The target is a bacterial glutaredoxin domain-containing protein.

Target sequence: MTRGVDEIYVAKGKKAVHLDLKASRPGKAELLALLLGPTGGLRAPTLRVGRTLLVGFNEEAYAKILK

Starting antibody Fv, numbered sequentially along each chain: VH: QVQLPESGPRLVKPSETLSLTCSVSGESDDDDLYLWTWIRQHPGKGLEWIGNILSDGKTYYSPSLKTRLTISIDTSKNQFYLRLNSATAADTAVYYCARIVLDPEVEYAVSLIISVWGQGTTVTVSS VL: DIVMTQSPLSLPVTPGEPASISCRSSQSVLTSNGTNYLDWYLQKPGQSPQLLIYLSSIRFSGVPDRFSGSGSGTYFTLKISRVEAEDVGVYYCMQNLQSPLTFGQGTKVEIK

Backbone model:
Amino acid sequence: MTRGVDEIYVAKGKKAVHLDLKASRPGKAELLALLLGPTGGLRAPTLRVGRTLLVGFNEEAYAKILK
Amino acid sequence: QVQLPESGPRLVKPSETLSLTCSVSGESDDDDLYLWTWIRQHPGKGLEWIGNILSDGKTYYSPSLKTRLTISIDTSKNQFYLRLNSATAADTAVYYCARIVLDPEVEYAVSLIISVWGQGTTVTVSS
Amino acid sequence: DIVMTQSPLSLPVTPGEPASISCRSSQSVLTSNGTNYLDWYLQKPGQSPQLLIYLSSIRFSGVPDRFSGSGSGTYFTLKISRVEAEDVGVYYCMQNLQSPLTFGQGTKVEIK
Repeated sequence: MTRGVDEIYVAKGKKAVHLDLKASRPGKAELLALLLGPTGGLRAPTLRVGRTLLVGFNEEAYAKILK
Repeated sequence: QVQLPESGPRLVKPSETLSLTCSVSGESDDDDLYLWTWIRQHPGKGLEWIGNILSDGKTYYSPSLKTRLTISIDTSKNQFYLRLNSATAADTAVYYCARIVLDPEVEYAVSLIISVWGQGTTVTVSS
Repeated sequence: DIVMTQSPLSLPVTPGEPASISCRSSQSVLTSNGTNYLDWYLQKPGQSPQLLIYLSSIRFSGVPDRFSGSGSGTYFTLKISRVEAEDVGVYYCMQNLQSPLTFGQGTKVEIK
């Protein structure tokens, strides 16, 4: 992942999916598709916190990363 | 130095298919994430987003055009395409292809921006 | 759809003077994290549009600092602190919060 991002948390319903980009790197199109909503816009909110990307709102992920 | 020349017929008859090609040349400097897009500009009206495509072929279409619209990509040729069926005079416009990039350079904010535009090609739909 | 409305539609200017363009959206483009998904483009005569400002206030690479953007929610302003002859063209705001992406109708800036 470019721009110094090491991991991503993607909101999926009540859960967050964690991707460790250092351990396993999806293709660029696959990664971009995770950042987009069903209509093709960037999922909102999407935040970068240090080397972590938070895609969509998930309370557990926000509590863990934003404490 | 990414370049995005558009090509295709400049005159289309009503009820026929408007068909354009965007040829992508030049090199991405980073591991940035890209989408490809079509945007058109109507005489005297302004800009209208048509649709996006990812390199794996996934598409997102403007609802107003969706029933007539196909966008496709051929990554082996570095090209993506616009097909708009059942053309009418309302489809007369300058058509741009462009590149959308994900830009996380702003602190805590992530955005999609239209960073590079083609030169535009005028398509006239007329009898 | 979020409707973007610009004012004025025509803006004659004198070189060296300031200029200001407003953009209003029919729905807020502000997210819960405080980000406004509002961009500004300039289309110079005979050219393709080019990005000036994104996220309401961030200048794109290579854009002179005489351009600035401000505003939040449903009302936004692009300012040129001192207009130069090369700044003529049509300015568009665009919302990038939700599909379909939508543009304002444009503001034509020209030397009077």

Every structure and effect described here comes from computational prediction, and none has been measured.

Swapped into the starting design, which is the first baseline, VH p.Asp56Val/p.Tyr60Met is predicted to impair binding severely. Both positions lie in CDR-H2. In the baseline, Asp56 rests against target Ala29, and the Tyr60 ring lies across target Leu36, Pro38, Thr39 and Gly40. The variant has no reliable pose, so its contacts are unknown. A flexible methionine may cover that surface less well than a flat ring, but the edits cannot be judged separately.

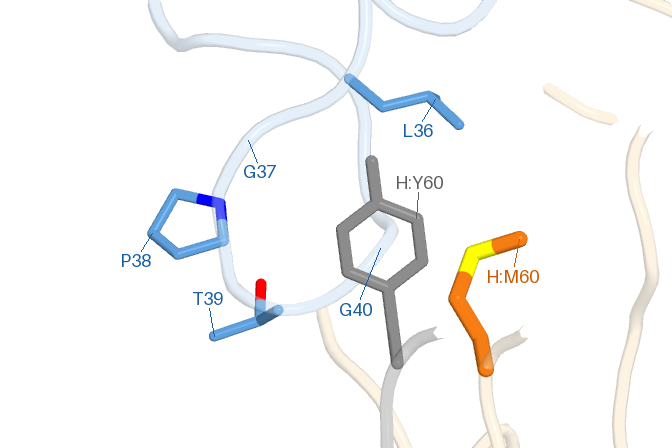
VH p.Tyr60Met beside target Leu36 to Gly40, with the old side chain gray, the new one orange and the target's residues blue. These views use one predicted model apiece and draw its polar contacts as dashes; the text goes by what most predictions agree on, which may be fewer bonds.

The next design, VH p.Tyr34Arg, is probably a worse binder according to the prediction. This CDR-H1 tyrosine only grazes target Leu32, and the arginine variant cannot be placed with confidence. So small a contact hardly explains the loss. The ring may instead support its own loop, whose neighboring Leu33 and Leu35 both press on the target.

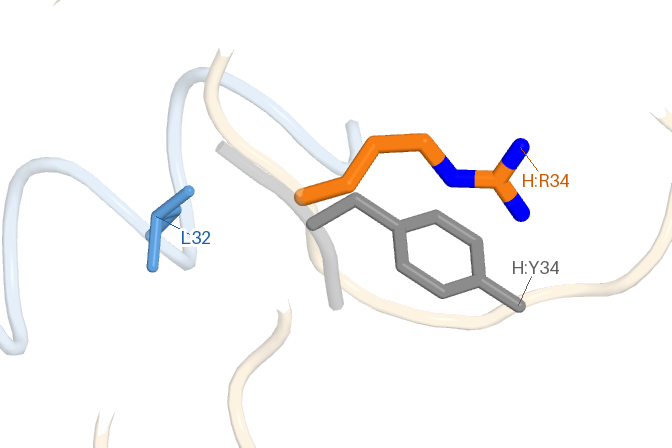
VH p.Tyr34Arg near target Leu32.

With VH p.Tyr34Arg/p.Leu102Asp in place, predicted binding is much weaker than for the baseline. Again no dependable pose emerges. The loss exceeds that of p.Tyr34Arg alone, which points to an added cost from the CDR-H3 edit. Leu102 sits against target Leu42, and an aspartate there would likely give up its surrounding water without finding a compensating partner.

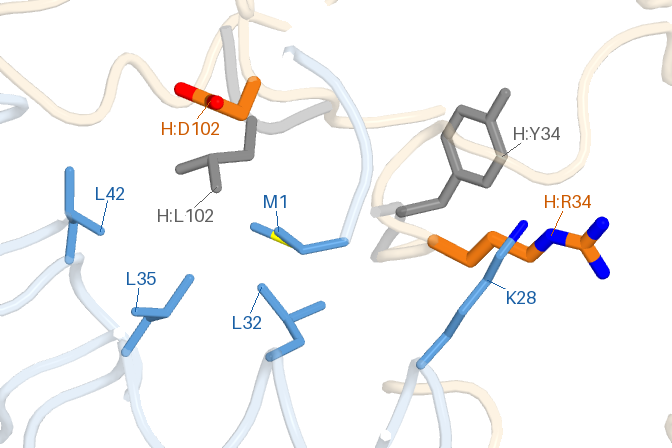
VH p.Leu102Asp/p.Tyr34Arg laid onto the earlier design's pose, with target Met1, Lys28, Leu32, Leu35 and Leu42.

Within the binder, VH p.Leu54His/VL p.Ser32Thr sharply decreases the computed affinity. VH Leu54 in CDR-H2 meets Leu32 and Ala33 of a target helix, while VL Ser32 in CDR-L1 just brushes target Pro45. The variant's pose is uncertain. A polar imidazole seems a poor match for the nonpolar helix face, although the threonine may also contribute.

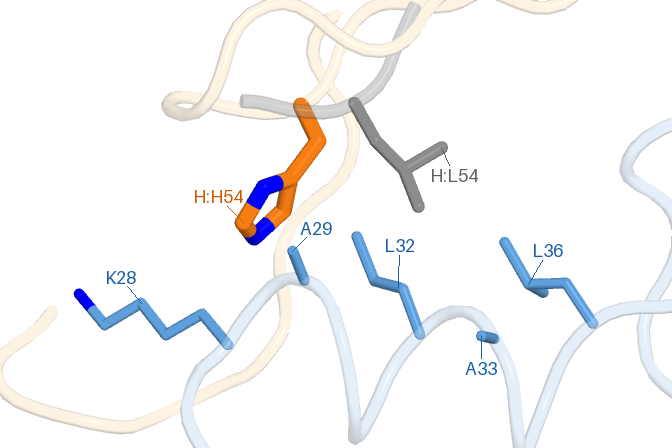
VH p.Leu54His with target Lys28, Ala29, Leu32, Ala33 and Leu36.

Versus the baseline, VH p.Tyr60Asp/p.Tyr108Ser is expected to bind far worse. The design removes two rings, one covering the target's Leu36 to Gly40 stretch and the other, in CDR-H3, touching target Val49. No trustworthy pose is available to show what replaces those contacts. Small polar side chains plausibly leave these surfaces uncovered, but the loss cannot be divided between the sites.

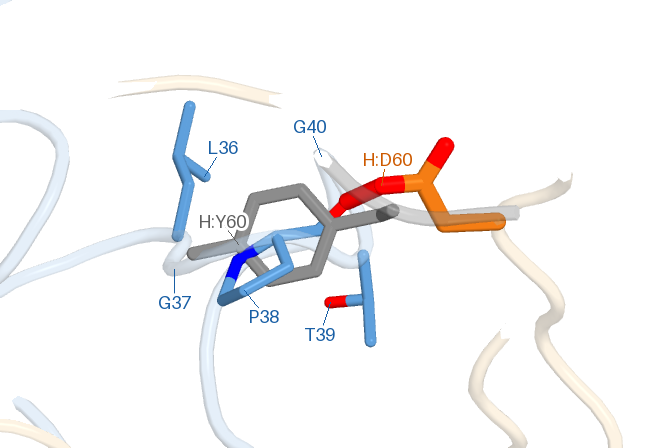
VH p.Tyr60Asp beside target Leu36 to Gly40.

With VH p.Tyr60Phe/p.Pro104Asp, the modelled binder holds the target more firmly. Phe60 keeps the ring's contacts with target Leu36, Thr39 and Gly40, though not Pro38. In CDR-H3, Pro104 hardly reached target Arg48, whereas Asp104 forms a salt bridge with it and lies against both Arg48 and Met1. VH Asp31 also gains a backbone-to-backbone hydrogen bond with target Thr2. The charge pair is an attractive explanation, though this design alone does not isolate it. Both edits enter the baseline.

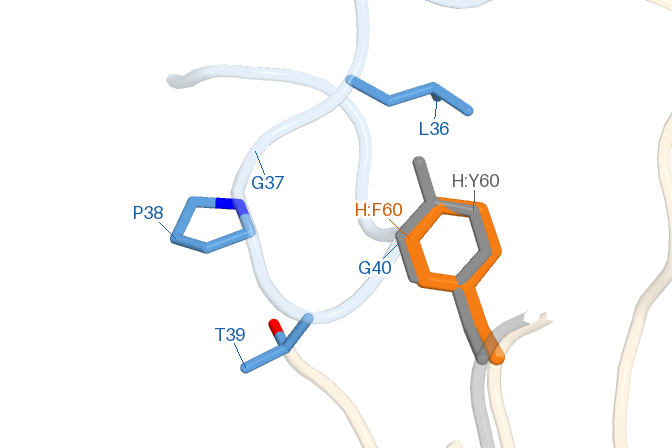
VH p.Tyr60Phe beside target Leu36 to Gly40.

Introduced into this new baseline, VH p.Leu35Met boosts predicted binding. The CDR-H1 leucine contacted target Leu32, and methionine reaches both Leu32 and Leu36. Its longer, unbranched side chain appears to fit more of the hydrophobic patch. Elsewhere, VH Asp103 picks up target Met1, while the new Asp31 backbone bond and the contact of VH Leu54 with target Leu32 disappear. Met35 is carried forward.

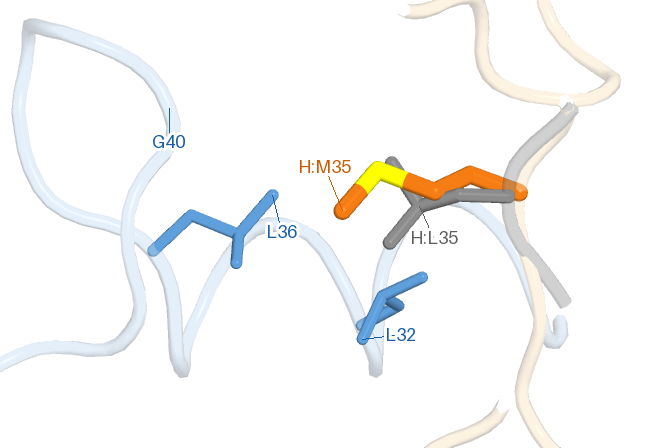
VH p.Leu35Met with target Leu32, Leu36 and Gly40.

The prediction marks VL p.Ser32Arg/p.Asn33Asp as probably a much worse binder. In the baseline, these CDR-L1 residues lie by target Pro45 and Leu47, respectively. The variant adopts a different pose, in which Arg32 skims target Asp20 and Lys22, and Asp33 forms a salt bridge with target Arg25. A new salt bridge is evidently no guarantee of improvement when the original arrangement is lost.

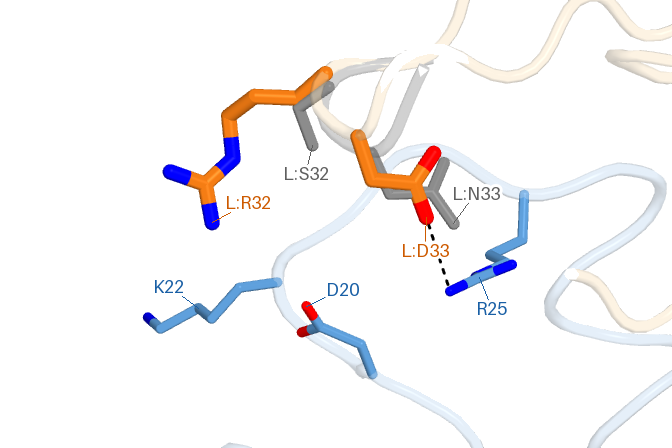
VL p.Asn33Asp/p.Ser32Arg with target Asp20, Lys22 and Arg25, the old binder laid onto the new pose.

With VH p.Tyr34Asp/p.Ser111Arg in place, computed binding is weaker than for the baseline. Old and new residues alike make only marginal contact, position 34 with target Leu32 and position 111, in CDR-H3, with target Leu42. VH Leu102 gains contact with Leu42 as VL Tyr37 loses it, and VH Asp103 leaves target Met1. These shifts offer no clear cause. Both charged replacements of Tyr34 accompany predicted losses, though Arg111 may share responsibility here.

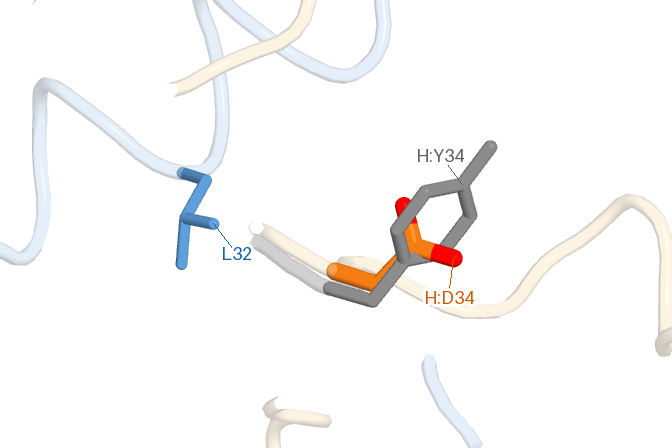
VH p.Tyr34Asp near target Leu32.

The pair VL p.Ser32Tyr/p.Leu97Ser leaves the predicted affinity essentially unaltered. Tyr32 settles against target Pro45 and Tyr62, where serine scarcely reached Pro45. In CDR-L3, Ser97 gives up the leucine's faint contacts with target Leu42 and Ala44, and VL Tyr37 also loses Leu42. Gains and losses may cancel, or neither site may matter much. The baseline is unchanged.

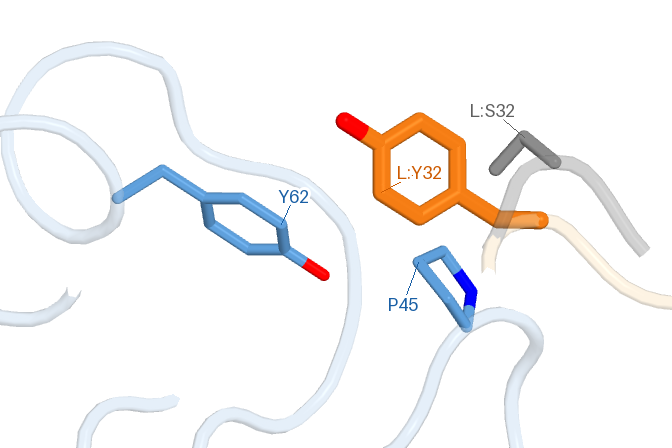
VL p.Ser32Tyr with target Pro45 and Tyr62.

Compared with the baseline, the reversion VH p.Asp104Pro is predicted to bind far worse. The salt bridge to target Arg48 and the packing against Arg48 and Met1 vanish, and proline makes no consistent target contact. The pose shifts, separating VH Leu54 from target Leu36, VH Asp103 from Met1 and VH Val110 from Arg48. This single edit isolates the value of Asp104 in the current baseline. Its charge probably anchors CDR-H3, and proline may also restrict the loop's shape.

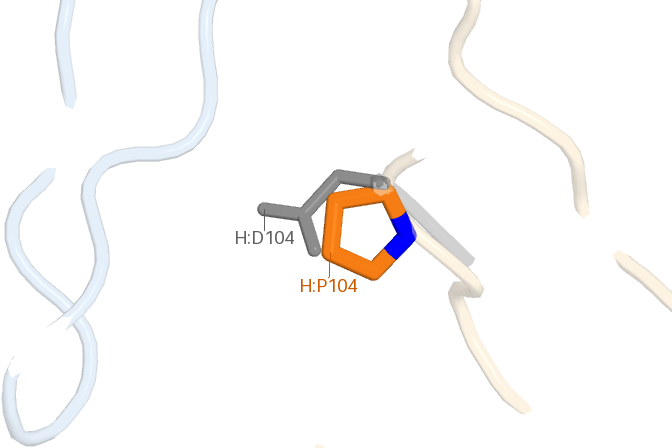
VH p.Asp104Pro with the old binder laid onto the new pose, and no target residue close enough to be drawn.

With VH p.Asp103Gly/VL p.Tyr37Phe, the binder is expected to hold the target less firmly. Phe37 in CDR-L1 preserves the tyrosine's contact with target Leu42, but Gly103 retains only a trace of the aspartate's contact with Met1. VH Leu102 and Val110 now meet Met1, and VH Asp31 gains a hydrogen bond involving the backbone at target Thr2. However, VH Asp104 and Val110 stop packing against target Arg48. Glycine may loosen CDR-H3, although the missing tyrosine hydroxyl could also matter.

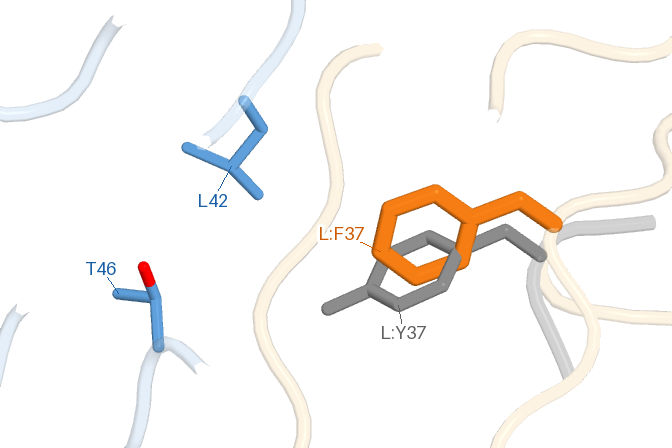
VL p.Tyr37Phe with target Leu42 and Thr46.

Placed alone in the baseline, VH p.Asp103Ser impairs predicted binding. The pose shifts, and Ser103 lies loosely near target Lys12 and Val17 instead of against Met1. Its neighbor Asp104 loses both Met1 and Arg48, including the salt bridge. Glycine and serine at 103 thus both accompany a disturbed Arg48 contact, suggesting that Asp103 helps position the loop.

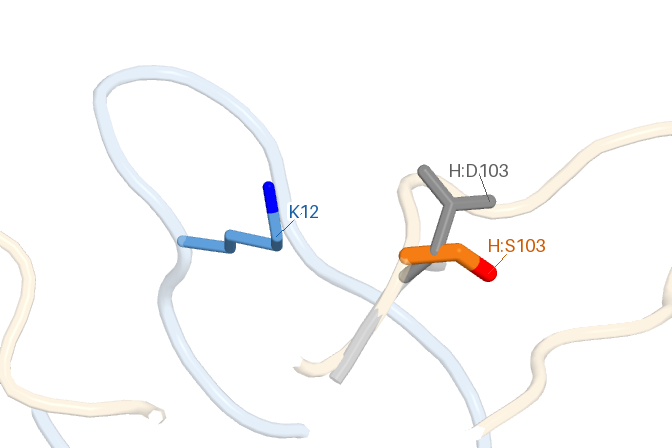
VH p.Asp103Ser with target Lys12, the old binder laid onto the new pose.

The design VH p.Tyr108Lys/VL p.Ser99Met is predicted to be a better binder. Lys108 exchanges the tyrosine's contact with target Val49 for a backbone-to-backbone hydrogen bond with Arg48. That bond does not use the lysine's charge, so it may reflect a change in how the loop lies. In CDR-L3, Ser99 touched target Thr39 and hydrogen-bonded to its backbone. Met99 gives up the bond but extends over Thr39, Gly40 and Gly41, where glycines leave room for a long side chain to approach. VH Asp103 loses Met1, so that contact appears dispensable. Neither edit can be credited alone, and both join the baseline.

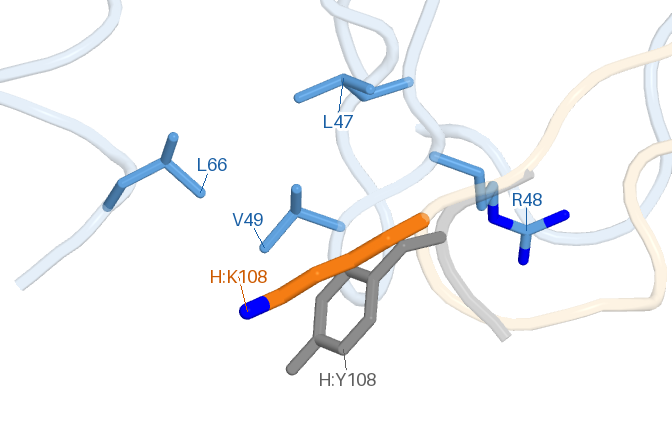
VH p.Tyr108Lys with target Leu47, Arg48, Val49 and Leu66.

With VH p.Asp56Asn/VL p.Asn33Asp in place, modelled binding is about the same as for the baseline. Asn56 stays against target Ala29 and adds a hydrogen bond to Glu30, while VL Asp33 keeps the asparagine's contacts with target Pro45 and Leu47. A backbone bond to target Met1 passes from VH Asp31 to VH Leu102, and VL Tyr37 loses target Leu42. Both edits preserve side-chain shape, which may explain the tolerance. The earlier large predicted loss with VL p.Asn33Asp may therefore owe more to Arg32 or to the combination. Neither edit is kept.

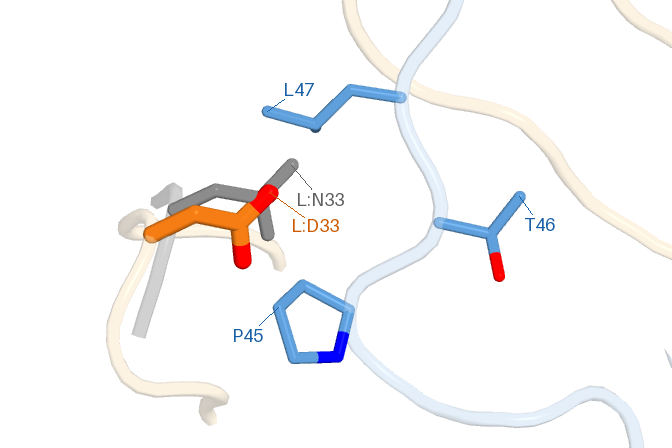
VL p.Asn33Asp with target Pro45, Thr46 and Leu47.

Within the binder, VH p.Ser111Thr does not appreciably alter the expected affinity. Threonine, like serine, sits at the fringe of target Leu42, so its extra methyl group seems to find little to cover. VL Tyr37 again loses its Leu42 contact. The baseline keeps Ser111.

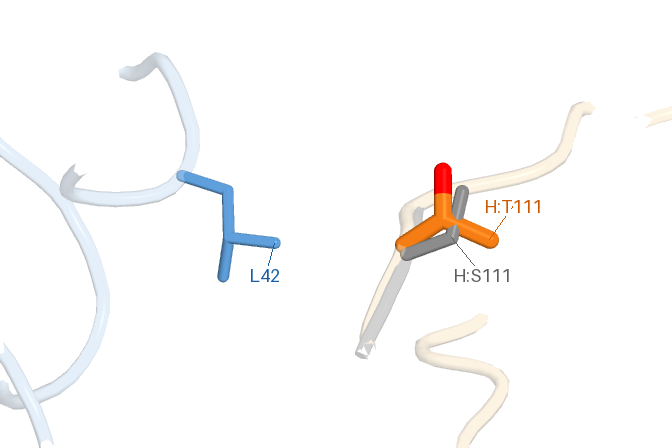
VH p.Ser111Thr near target Leu42.

The best design overall carries VH p.Leu35Met/p.Tyr60Phe/p.Pro104Asp/p.Tyr108Lys and VL p.Ser99Met. It is predicted to bind far better than the starting design, with moderate confidence in the modelled interface.

Final sequence: VH: QVQLPESGPRLVKPSETLSLTCSVSGESDDDDLYMWTWIRQHPGKGLEWIGNILSDGKTFYSPSLKTRLTISIDTSKNQFYLRLNSATAADTAVYYCARIVLDDEVEKAVSLIISVWGQGTTVTVSS VL: DIVMTQSPLSLPVTPGEPASISCRSSQSVLTSNGTNYLDWYLQKPGQSPQLLIYLSSIRFSGVPDRFSGSGSGTYFTLKISRVEAEDVGVYYCMQNLQMPLTFGQGTKVEIK

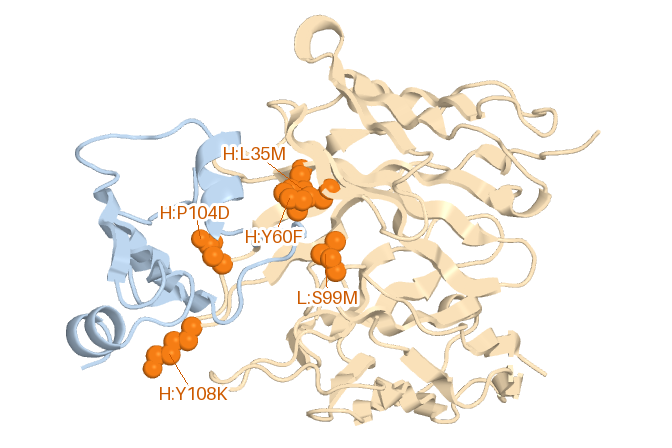
The whole final complex, with the target pale blue, the binder pale orange and the side chains that differ from the start as orange spheres.

Against this target, the predictions favor nonpolar coverage of the surface from Lys28 to Leu36, supplied by VH Leu33, Met35 and Leu54, with VH Leu102 on target Leu35. Methionine at VH 35 is the improvement shown by a single edit. The target loop around Thr39 to Gly41 appears to suit a ring at VH 60 and a long side chain at VL 99, though both were tested only in pairs. VH Val110, VH Leu112 and VL Tyr37 cover target Leu42.

The best-supported polar anchor is VH Asp104 paired with target Arg48, probably positioned by Asp103 and joined by the backbone bond from Lys108. In the final model, VH Asp29 also forms a salt bridge with target Arg3, which no edit tests. Conservative edits at VH 56, VH 111 and VL 33 bring no predicted gain. The predictions argue against replacing VH Tyr34 or Leu102 with charged residues, shrinking Asp103 or returning proline to 104. Less certainly, they disfavor histidine at VH 54, losing the ring at VH 60 and arginine at VL 32.